# Fitting a minibinder to the N-terminal helix of a thioesterase

A methionine sits on a helix near the N-terminus of acyl-coenzyme A thioesterase 13 from Dinothrombium tinctorium, offering a flexible, greasy side chain close to two arginines. That helix and its neighboring loops formed the site for a 79-residue minibinder.

Target sequence: MNAAPLDKLQVIRQICRMLVSTGKFDSCMNKVKIINVDSGRLRAEMVVGEEHTNFGGTLHGGMVASLVDYTSSLALVTDDLQQTGFSVDLNVTFVNSANVGDCLVLDAQTVKRGKSLAYLDVSIFHKETKKIIALGKQVKYTGNNGG

Starting binder: MIYEFESRAAAEAFARKLRERYGDDFNVGVAYDEDAEDDDDVPVGFVYAERKSGAQISLNDQLRILLEVYRELEEEAQQ

In silico complex, binder last:
């Protein structure tokens, strides 16, 4: 089997660069680094910056939810490289806070991909301590390529 | 639009496939960072594409093209 000149990790990193450069909402993901990908699975890391925090100085719950959405959607792309769909359900359990300077690991995976729905999980944890920051689940509608 | 690659080989393969599929509609160019001296995770090859009509290329189209070209290159590698 010949090696492809362009691997899946580079494709996902290219997508990330395109998304964060738009000046739209995903520009807030510019510090997310894609570490590894496999079919339906993605590991990313992000160091918490001041821009990710709430007034009290800890990682904003909305940013956590956005990371769940972002990384799980990218994990789905790694499965068949065709479509991301749109969110039907996004559930986040907030377990522990995180502070500026903390390095987060985001492990996202496709649990199941049916004809119309994809089911995704994300675990977010502190890289050094292994403390769970959040557990996320997403259901995405994928039934019509554009949708 | 600009696609960035961590190797010359990847940029060349992408540009070749892009020209095969879209050469009637796009101007495609390739440039390299000639000052790159070693292998690192910094892009070294750049594929530039713009519609011959001058019309903008939407993000959705850019992503679709990226995925189509990648799939075709992957299929070639399997042959």
């Amino acid at each position: 089997m010949n090696a492809a000149p362009l691997d899946k990790l580079q494709v996902i990193r290219q997508i990330c660069r395109m998304l964060v450069s738009t000046g739209k909402f995903d520009s807030c993901m510019n510090k997310v680094k894609i570490i590894n990908v496999d079919s339906g699975r993605l590991r990313a890391e992000m160091v918490v910056g001041e821009e990710h925090t709430n007034f009290g100085g800890t990682l904003h719950g909305g940013m956590v939810a956005s990371l769940v959405d972002y990384t799980s959607s990218l994990a789905l792309v790694t499965d068949d490289l065709q479509q991301t769909g749109f969110s039907v359900d996004l559930n986040v359990t907030f377990v522990n806070s995180a502070n500026v300077g903390d390095c987060l690991v985001l492990d996202a995976q496709t649990v199941k991909r049916g004809k119309s729905l994809a089911y995704l999980d994300v675990s977010i944890f502190h890289k050094e301590t292994k403390k769970i920051i959040a557990l996320g689940k997403q259901v995405k509608y994928t039934g019509n390529n554009g949708g | 639009m600009i696609y960035e690659f961590e190797s010359r080989a990847a940029a060349e393969a992408f540009a070749r496939k892009l020209r095969e599929r879209y050469g009637d509609d796009f101007n495609v160019g390739v440039a390299y960072d000639e000052d790159a001296e070693d292998d690192d995770d910094v892009p070294v090859g750049f594929v530039y594409a713009e519609r011959k009509s001058g019309a903008q290329i939407s993000l959705n189209d850019q992503l679709r093209i990226l995925l189509e070209v990648y799939r075709e290159l992957e299929e070639e590698a399997q042959q």

Every structure and outcome here was predicted by computer, and none was measured. Each mutant was compared with the baseline, the best design up to that point.

## The second helix and the acidic loop

The first mutant changed the binder's leucine 63 to methionine, leucine 67 to arginine and tyrosine 70 to phenylalanine, and was predicted to be neutral. In this second helix, Met63 added a contact with the target's Leu19, while Arg67 kept the target's Leu81 but lost Gln82. Phe70 retained the tyrosine's neighbors but, lacking a hydroxyl, gave up its hydrogen bond to the target's Lys8 backbone. The binder's Arg71 also lost its bond to the Leu81 backbone. The starting design remained the baseline.

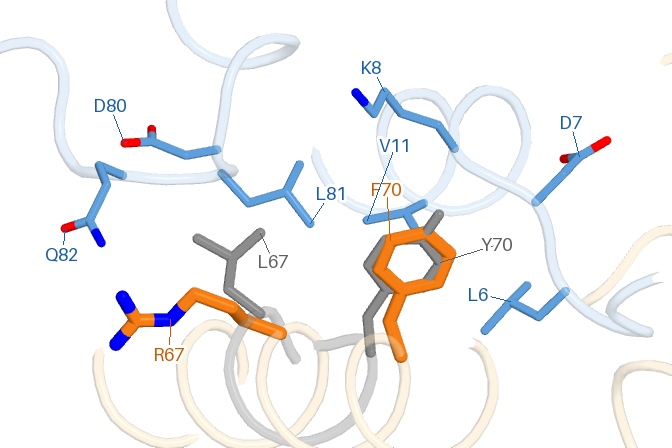
Tyrosine 70 to phenylalanine and leucine 67 to arginine, with old side chains in gray, new ones in orange and target residues, including Lys8 and Leu81, in blue. Only one of the repeated predictions is pictured each time, with dashes for its possible hydrogen bonds; the text goes by what most predictions agree on, which may be fewer bonds.

Changing aspartate 41 to glycine left the score about level. This loop aspartate had no stable partner, and glycine only grazed the target's Arg13 and Arg17, so there was little to lose.

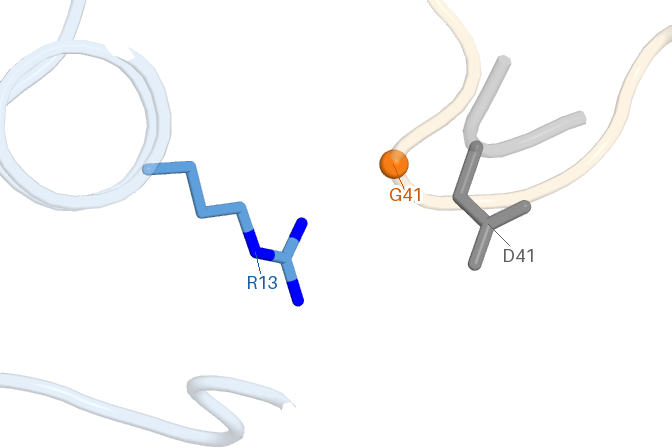
Aspartate 41 to glycine near the target's Arg13, with the old binder laid onto the new pose.

Glutamine 62 to leucine with alanine 77 to tyrosine was also computed to be neutral. Leu62 settled against the target's Met18, and Tyr77, near the end of the second helix, reached Pro5 as well as Ala4 on the target. The extra contact brought no clear benefit.

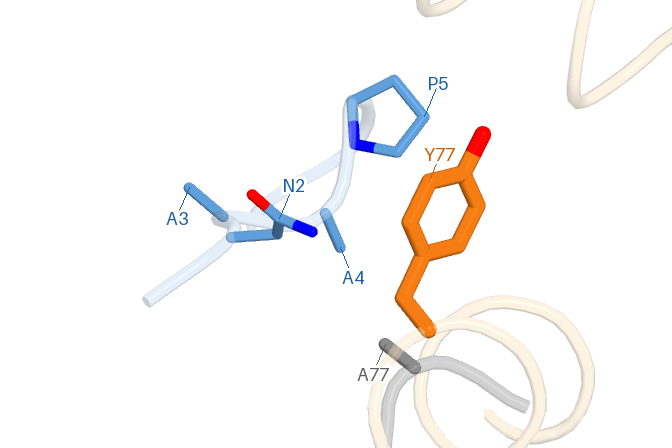
Alanine 77 to tyrosine beside the target's Asn2, Ala3, Ala4 and Pro5.

A mutant carrying glutamate 6 to glutamine and alanine 77 to glutamate made no appreciable predicted difference. Uncharged Gln6, just past the binder's first strand, lost a salt bridge to the target's Arg13 and a backbone hydrogen bond with its Gln10. Glu77 traded the target's Ala4 for Pro5. Those polar links appeared dispensable.

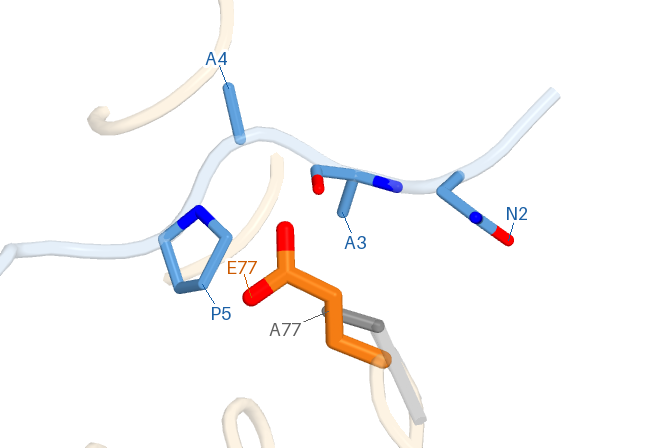
Alanine 77 to glutamate next to the target's Ala4 and Pro5.

## Around the target's Leu6

When phenylalanine 14 to aspartate was combined with tyrosine 70 to lysine, the modelled interface deteriorated sharply. No reliable complex emerged. Phe14, in the first helix, had only brushed the target's Leu6, whereas Tyr70 had nestled among its Leu6, Asp7, Lys8, Val11 and Leu81. Both rings became charged groups, and either change could have been responsible.

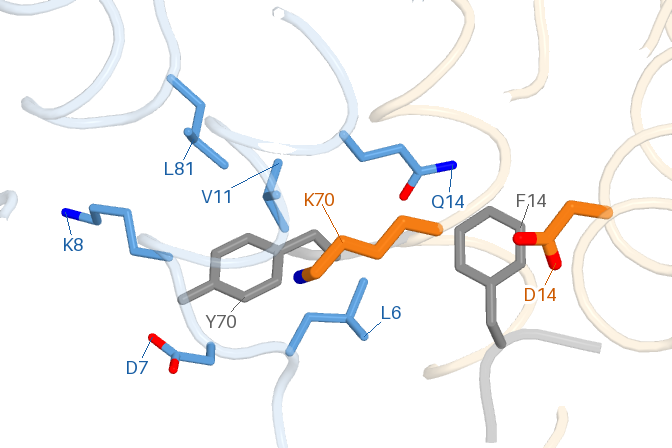
Tyrosine 70 to lysine and phenylalanine 14 to aspartate, with the target's Leu6, Lys8, Val11 and Leu81.

Phenylalanine 5 to leucine, in the first strand, was predicted to be neutral. The smaller hydrophobic side chain still met the target's Leu6. Tyr70 of the binder lost its hydrogen bond to the target's Lys8, again without evident cost.

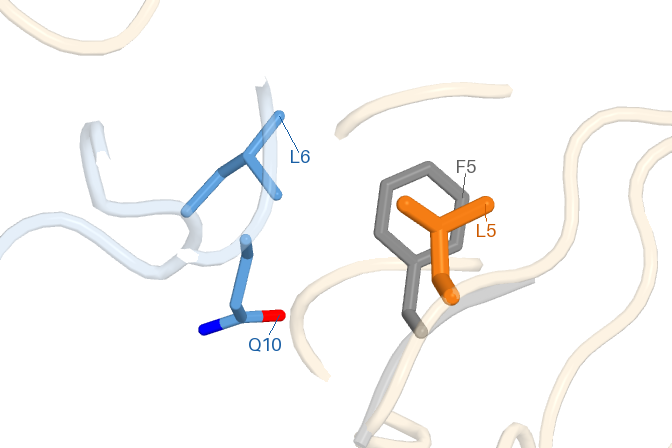
Phenylalanine 5 to leucine beside the target's Leu6 and Gln10.

Isoleucine 2 to glutamate, tyrosine 70 to tryptophan and arginine 71 to leucine gave a mutant that was inferior by the score. Position 2 stayed marginal. Trp70 hydrogen-bonded to the target's Leu6 backbone in place of Lys8 and lost touch with Asp7, while Leu71 could not keep the bond to the target's Leu81. The larger ring may have fitted poorly, but it was not tested alone.

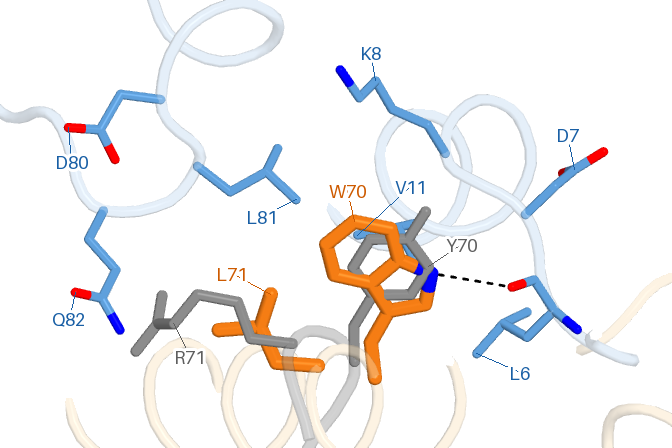
Tyrosine 70 to tryptophan and arginine 71 to leucine, with the target's Leu6, Lys8 and Leu81.

On its own, phenylalanine 14 to lysine had a strongly negative predicted effect. The complex could no longer be placed with confidence, which the loss of a faint contact with the target's Leu6 did not explain. Phe14 may have supported the binder's own core, where a charge of either sign would be costly. That would also fit the aspartate mutant.

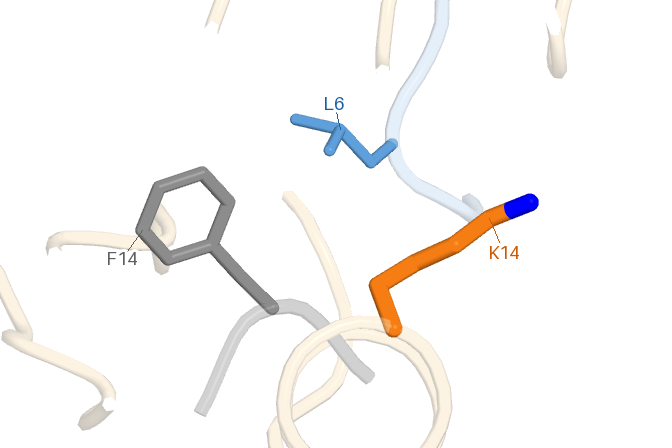
Phenylalanine 14 to lysine near the target's Leu6.

## Along the second helix

Leucine 63 to phenylalanine, alanine 77 to glycine and glutamine 78 to lysine together left the prediction essentially unchanged. Like methionine before it, Phe63 reached the target's Leu19 while keeping Ile15 and Met18. Neither Gly77 nor Lys78 held a lasting contact.

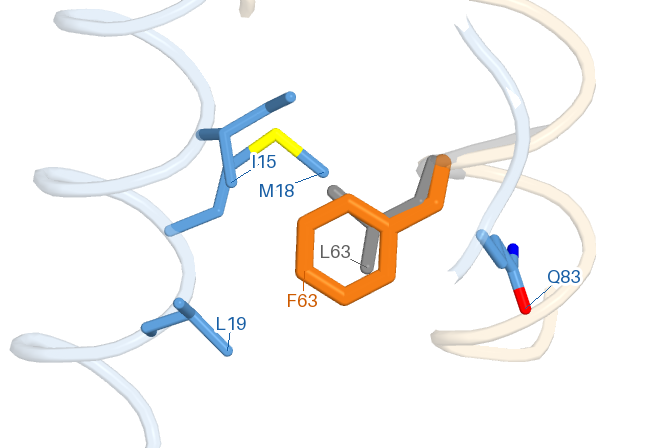
Leucine 63 to phenylalanine among the target's Ile15, Met18, Leu19 and Gln83.

Alanine 77 to valine was neutral by the score. Alanine had rested on the target's Ala4, and valine only skimmed the stretch from Asn2 to Pro5. This probably flexible tail seemed indifferent to its partner.

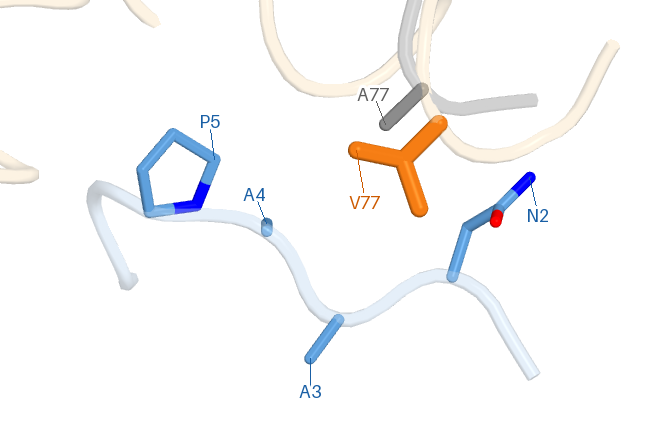
Alanine 77 to valine alongside the target's Asn2 through Pro5.

The pairing of leucine 66 to histidine with glutamate 74 to glutamine was computed to be highly unfavorable. It yielded no dependable binding geometry. Leu66 had lain against the target's Val11 and Gln14, while Glu74 had no regular partner. Putting a polar ring in that hydrophobic contact was the likelier cause, though the changes were not separated.

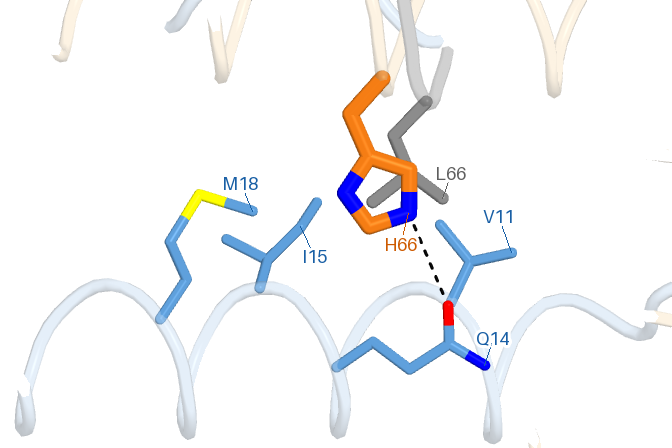
Leucine 66 to histidine, with the target's Val11, Gln14, Ile15 and Met18.

For glutamine 78 to valine, the predicted effect was negligible. A glancing contact with the target's Met1 disappeared, apparently too peripheral to matter.

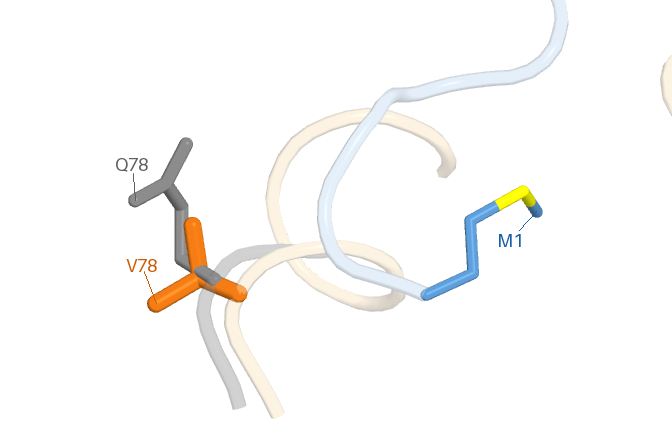
Glutamine 78 to valine near the target's Met1.

With leucine 59 to phenylalanine, the modelled interface improved. At this end of the helix, leucine had touched only the target's Met18, but the ring spread across Met18, Leu19 and Thr22. The wider nonpolar coverage plausibly explained the gain, even though the binder's Leu63 lost contact with Met18. This mutant became the baseline.

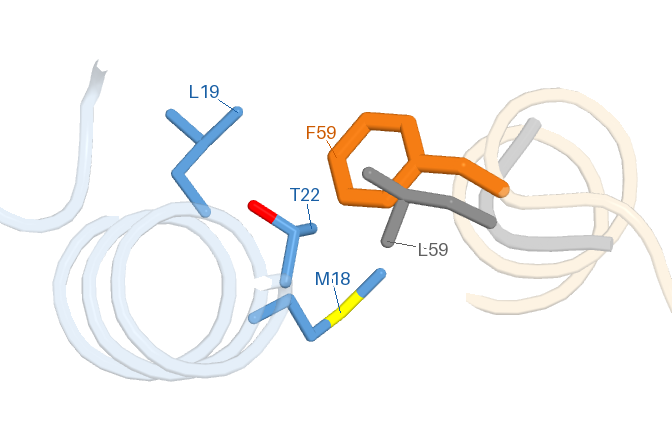
Leucine 59 to phenylalanine against the target's Met18, Leu19 and Thr22.

## The loop, the first helix and position 70

Aspartate 41 to serine plus alanine 77 to leucine was predicted to be neutral. In the new baseline, Asp41 had formed salt bridges with the target's Arg13 and Arg17. Serine lost them, and the binder's Glu6 and Asp40 also let go of Arg13, while Leu77 leaned on the target's Ala4. Water competes well for exposed charges, which may be why these bridges counted for little.

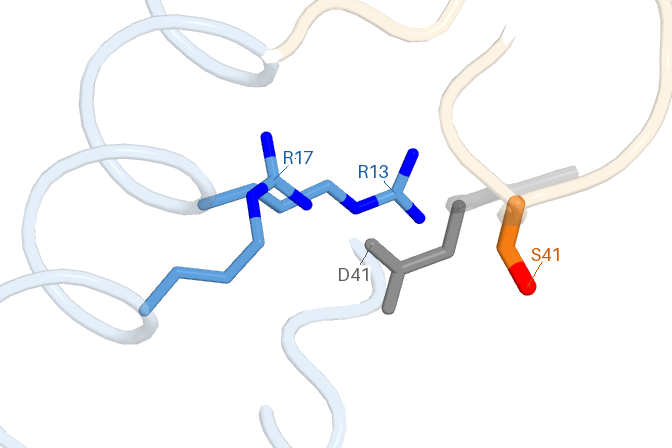
Aspartate 41 to serine facing the target's Arg13 and Arg17.

Alanine 13 to proline was predicted to be deleterious. Both residues touched the target's Pro5, so the contacts offered no explanation. Proline cannot donate a backbone hydrogen bond and may have distorted the binder's first helix.

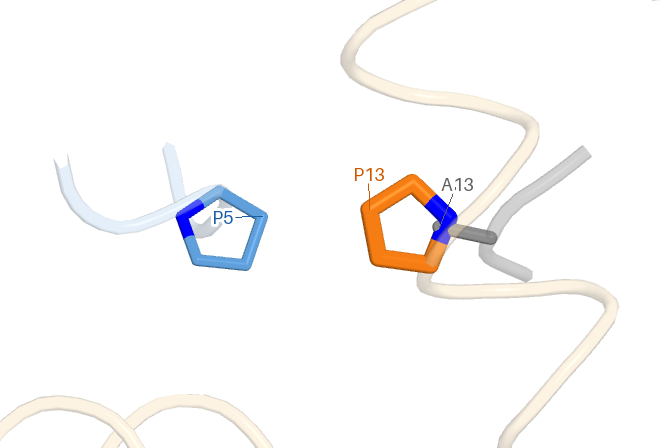
Alanine 13 to proline next to the target's Pro5.

A mutant with alanine 10 to proline, proline 43 to phenylalanine and tyrosine 70 to tryptophan was far inferior by the score. Pro10 remained at the fringe of the interface, and Phe43 kept the loop's contact with the target's Arg17. Trp70 again shifted its hydrogen bond to the target's Leu6, and salt bridges from the binder's Glu6 and Asp40 disappeared. A helical proline and an oversized ring were both plausible causes.

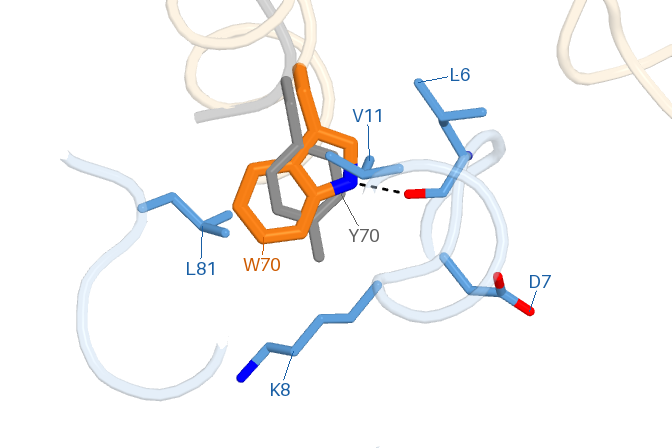
Tyrosine 70 to tryptophan among the target's Leu6, Asp7, Lys8, Val11 and Leu81.

Changing tyrosine 70 to glycine and arginine 71 to glutamine had a negative predicted effect. Glycine left only faint contacts with the target's Leu6 and Val11, and Gln71 touched the target's Leu81 without hydrogen-bonding to it. That bond had been lost harmlessly before, so the missing ring was the more likely cause.

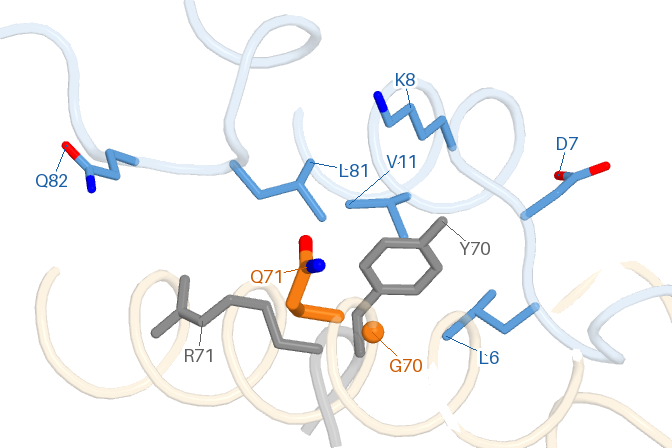
Tyrosine 70 to glycine and arginine 71 to glutamine, with the target's Leu6, Val11 and Leu81.

## Both flanks of the target helix

Phenylalanine 5 to tryptophan, aspartate 41 to glycine and leucine 67 to phenylalanine were together computed to be favorable. Trp5 extended from the target's Leu6 to its Gln10 and Gln14. Phe67 kept the target's Leu81 and Gln82 and added Ile15 and Val77, while Gly41 gave up the aspartate's salt bridges. The glycine change had been neutral on the starting design, which pointed toward the larger rings, though neither was isolated. All three changes entered the baseline.

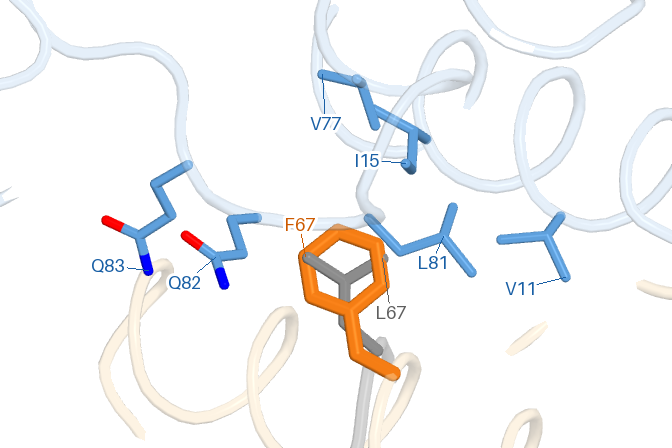
Leucine 67 to phenylalanine among the target's Val11, Ile15, Val77, Leu81 and Gln82.

Alanine 10 to glutamine with glutamine 62 to arginine was predicted to be beneficial. The binder's Gln10 kept its contact with the target's Leu6 and reached the target's own Gln10. Arg62 lay against the target's Met18, presumably through its long aliphatic stem. Hydrogen bonds also appeared from the binder's Glu6 to the target's Gln10, and from the Gly41 backbone to the target's Arg17. Leucine at 62 had reached Met18 without a gain, so that contact alone was an unlikely explanation. Both changes were kept, with the credit unresolved.

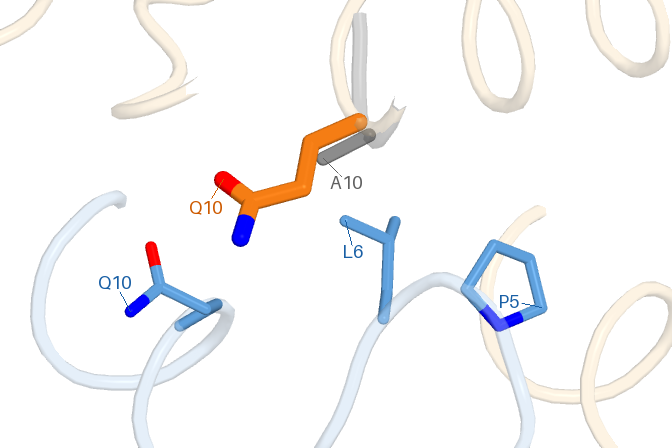
Alanine 10 to glutamine beside the target's Pro5, Leu6 and Gln10.

## What the target wants

That mutant was the best design overall, far superior to the start by the score and with a confidently modelled interface. It carried Trp5, Gln10, Gly41, Phe59, Arg62 and Phe67.

Final binder: MIYEWESRAQAEAFARKLRERYGDDFNVGVAYDEDAEDDDGVPVGFVYAERKSGAQISFNDRLRILFEVYRELEEEAQQ

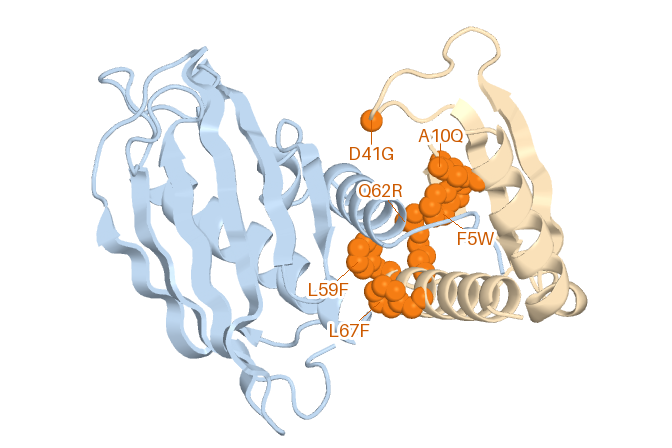
The final complex, with the target in pale blue, the binder in pale orange and side chains that differ from the start as orange spheres.

The predictions favored a continuous hydrophobic face on the binder's second helix. The clearest gain was phenylalanine at 59, covering the target's Met18, Leu19 and Thr22. Position 63 accepted leucine, methionine or phenylalanine, and Leu66 appeared worth keeping against the target's Val11. Position 70 seemed to need a tyrosine-sized ring between the target's Leu6 and Leu81, with the hydroxyl optional.

Favored only in combination were Phe67, reaching the target's Ile15 and Val77, Trp5 near its Leu6 and Gln14, and long polar side chains at binder positions 10 and 62. Individual salt bridges to the target's Arg13 and Arg17 seemed expendable, and binder positions 77 and 78 tolerated everything tried.

The predictions argued most directly against replacing the binder's Phe14 with a charged residue and against proline in its first helix. With less certainty, they also disfavored histidine at 66 and lysine, glycine or tryptophan at 70.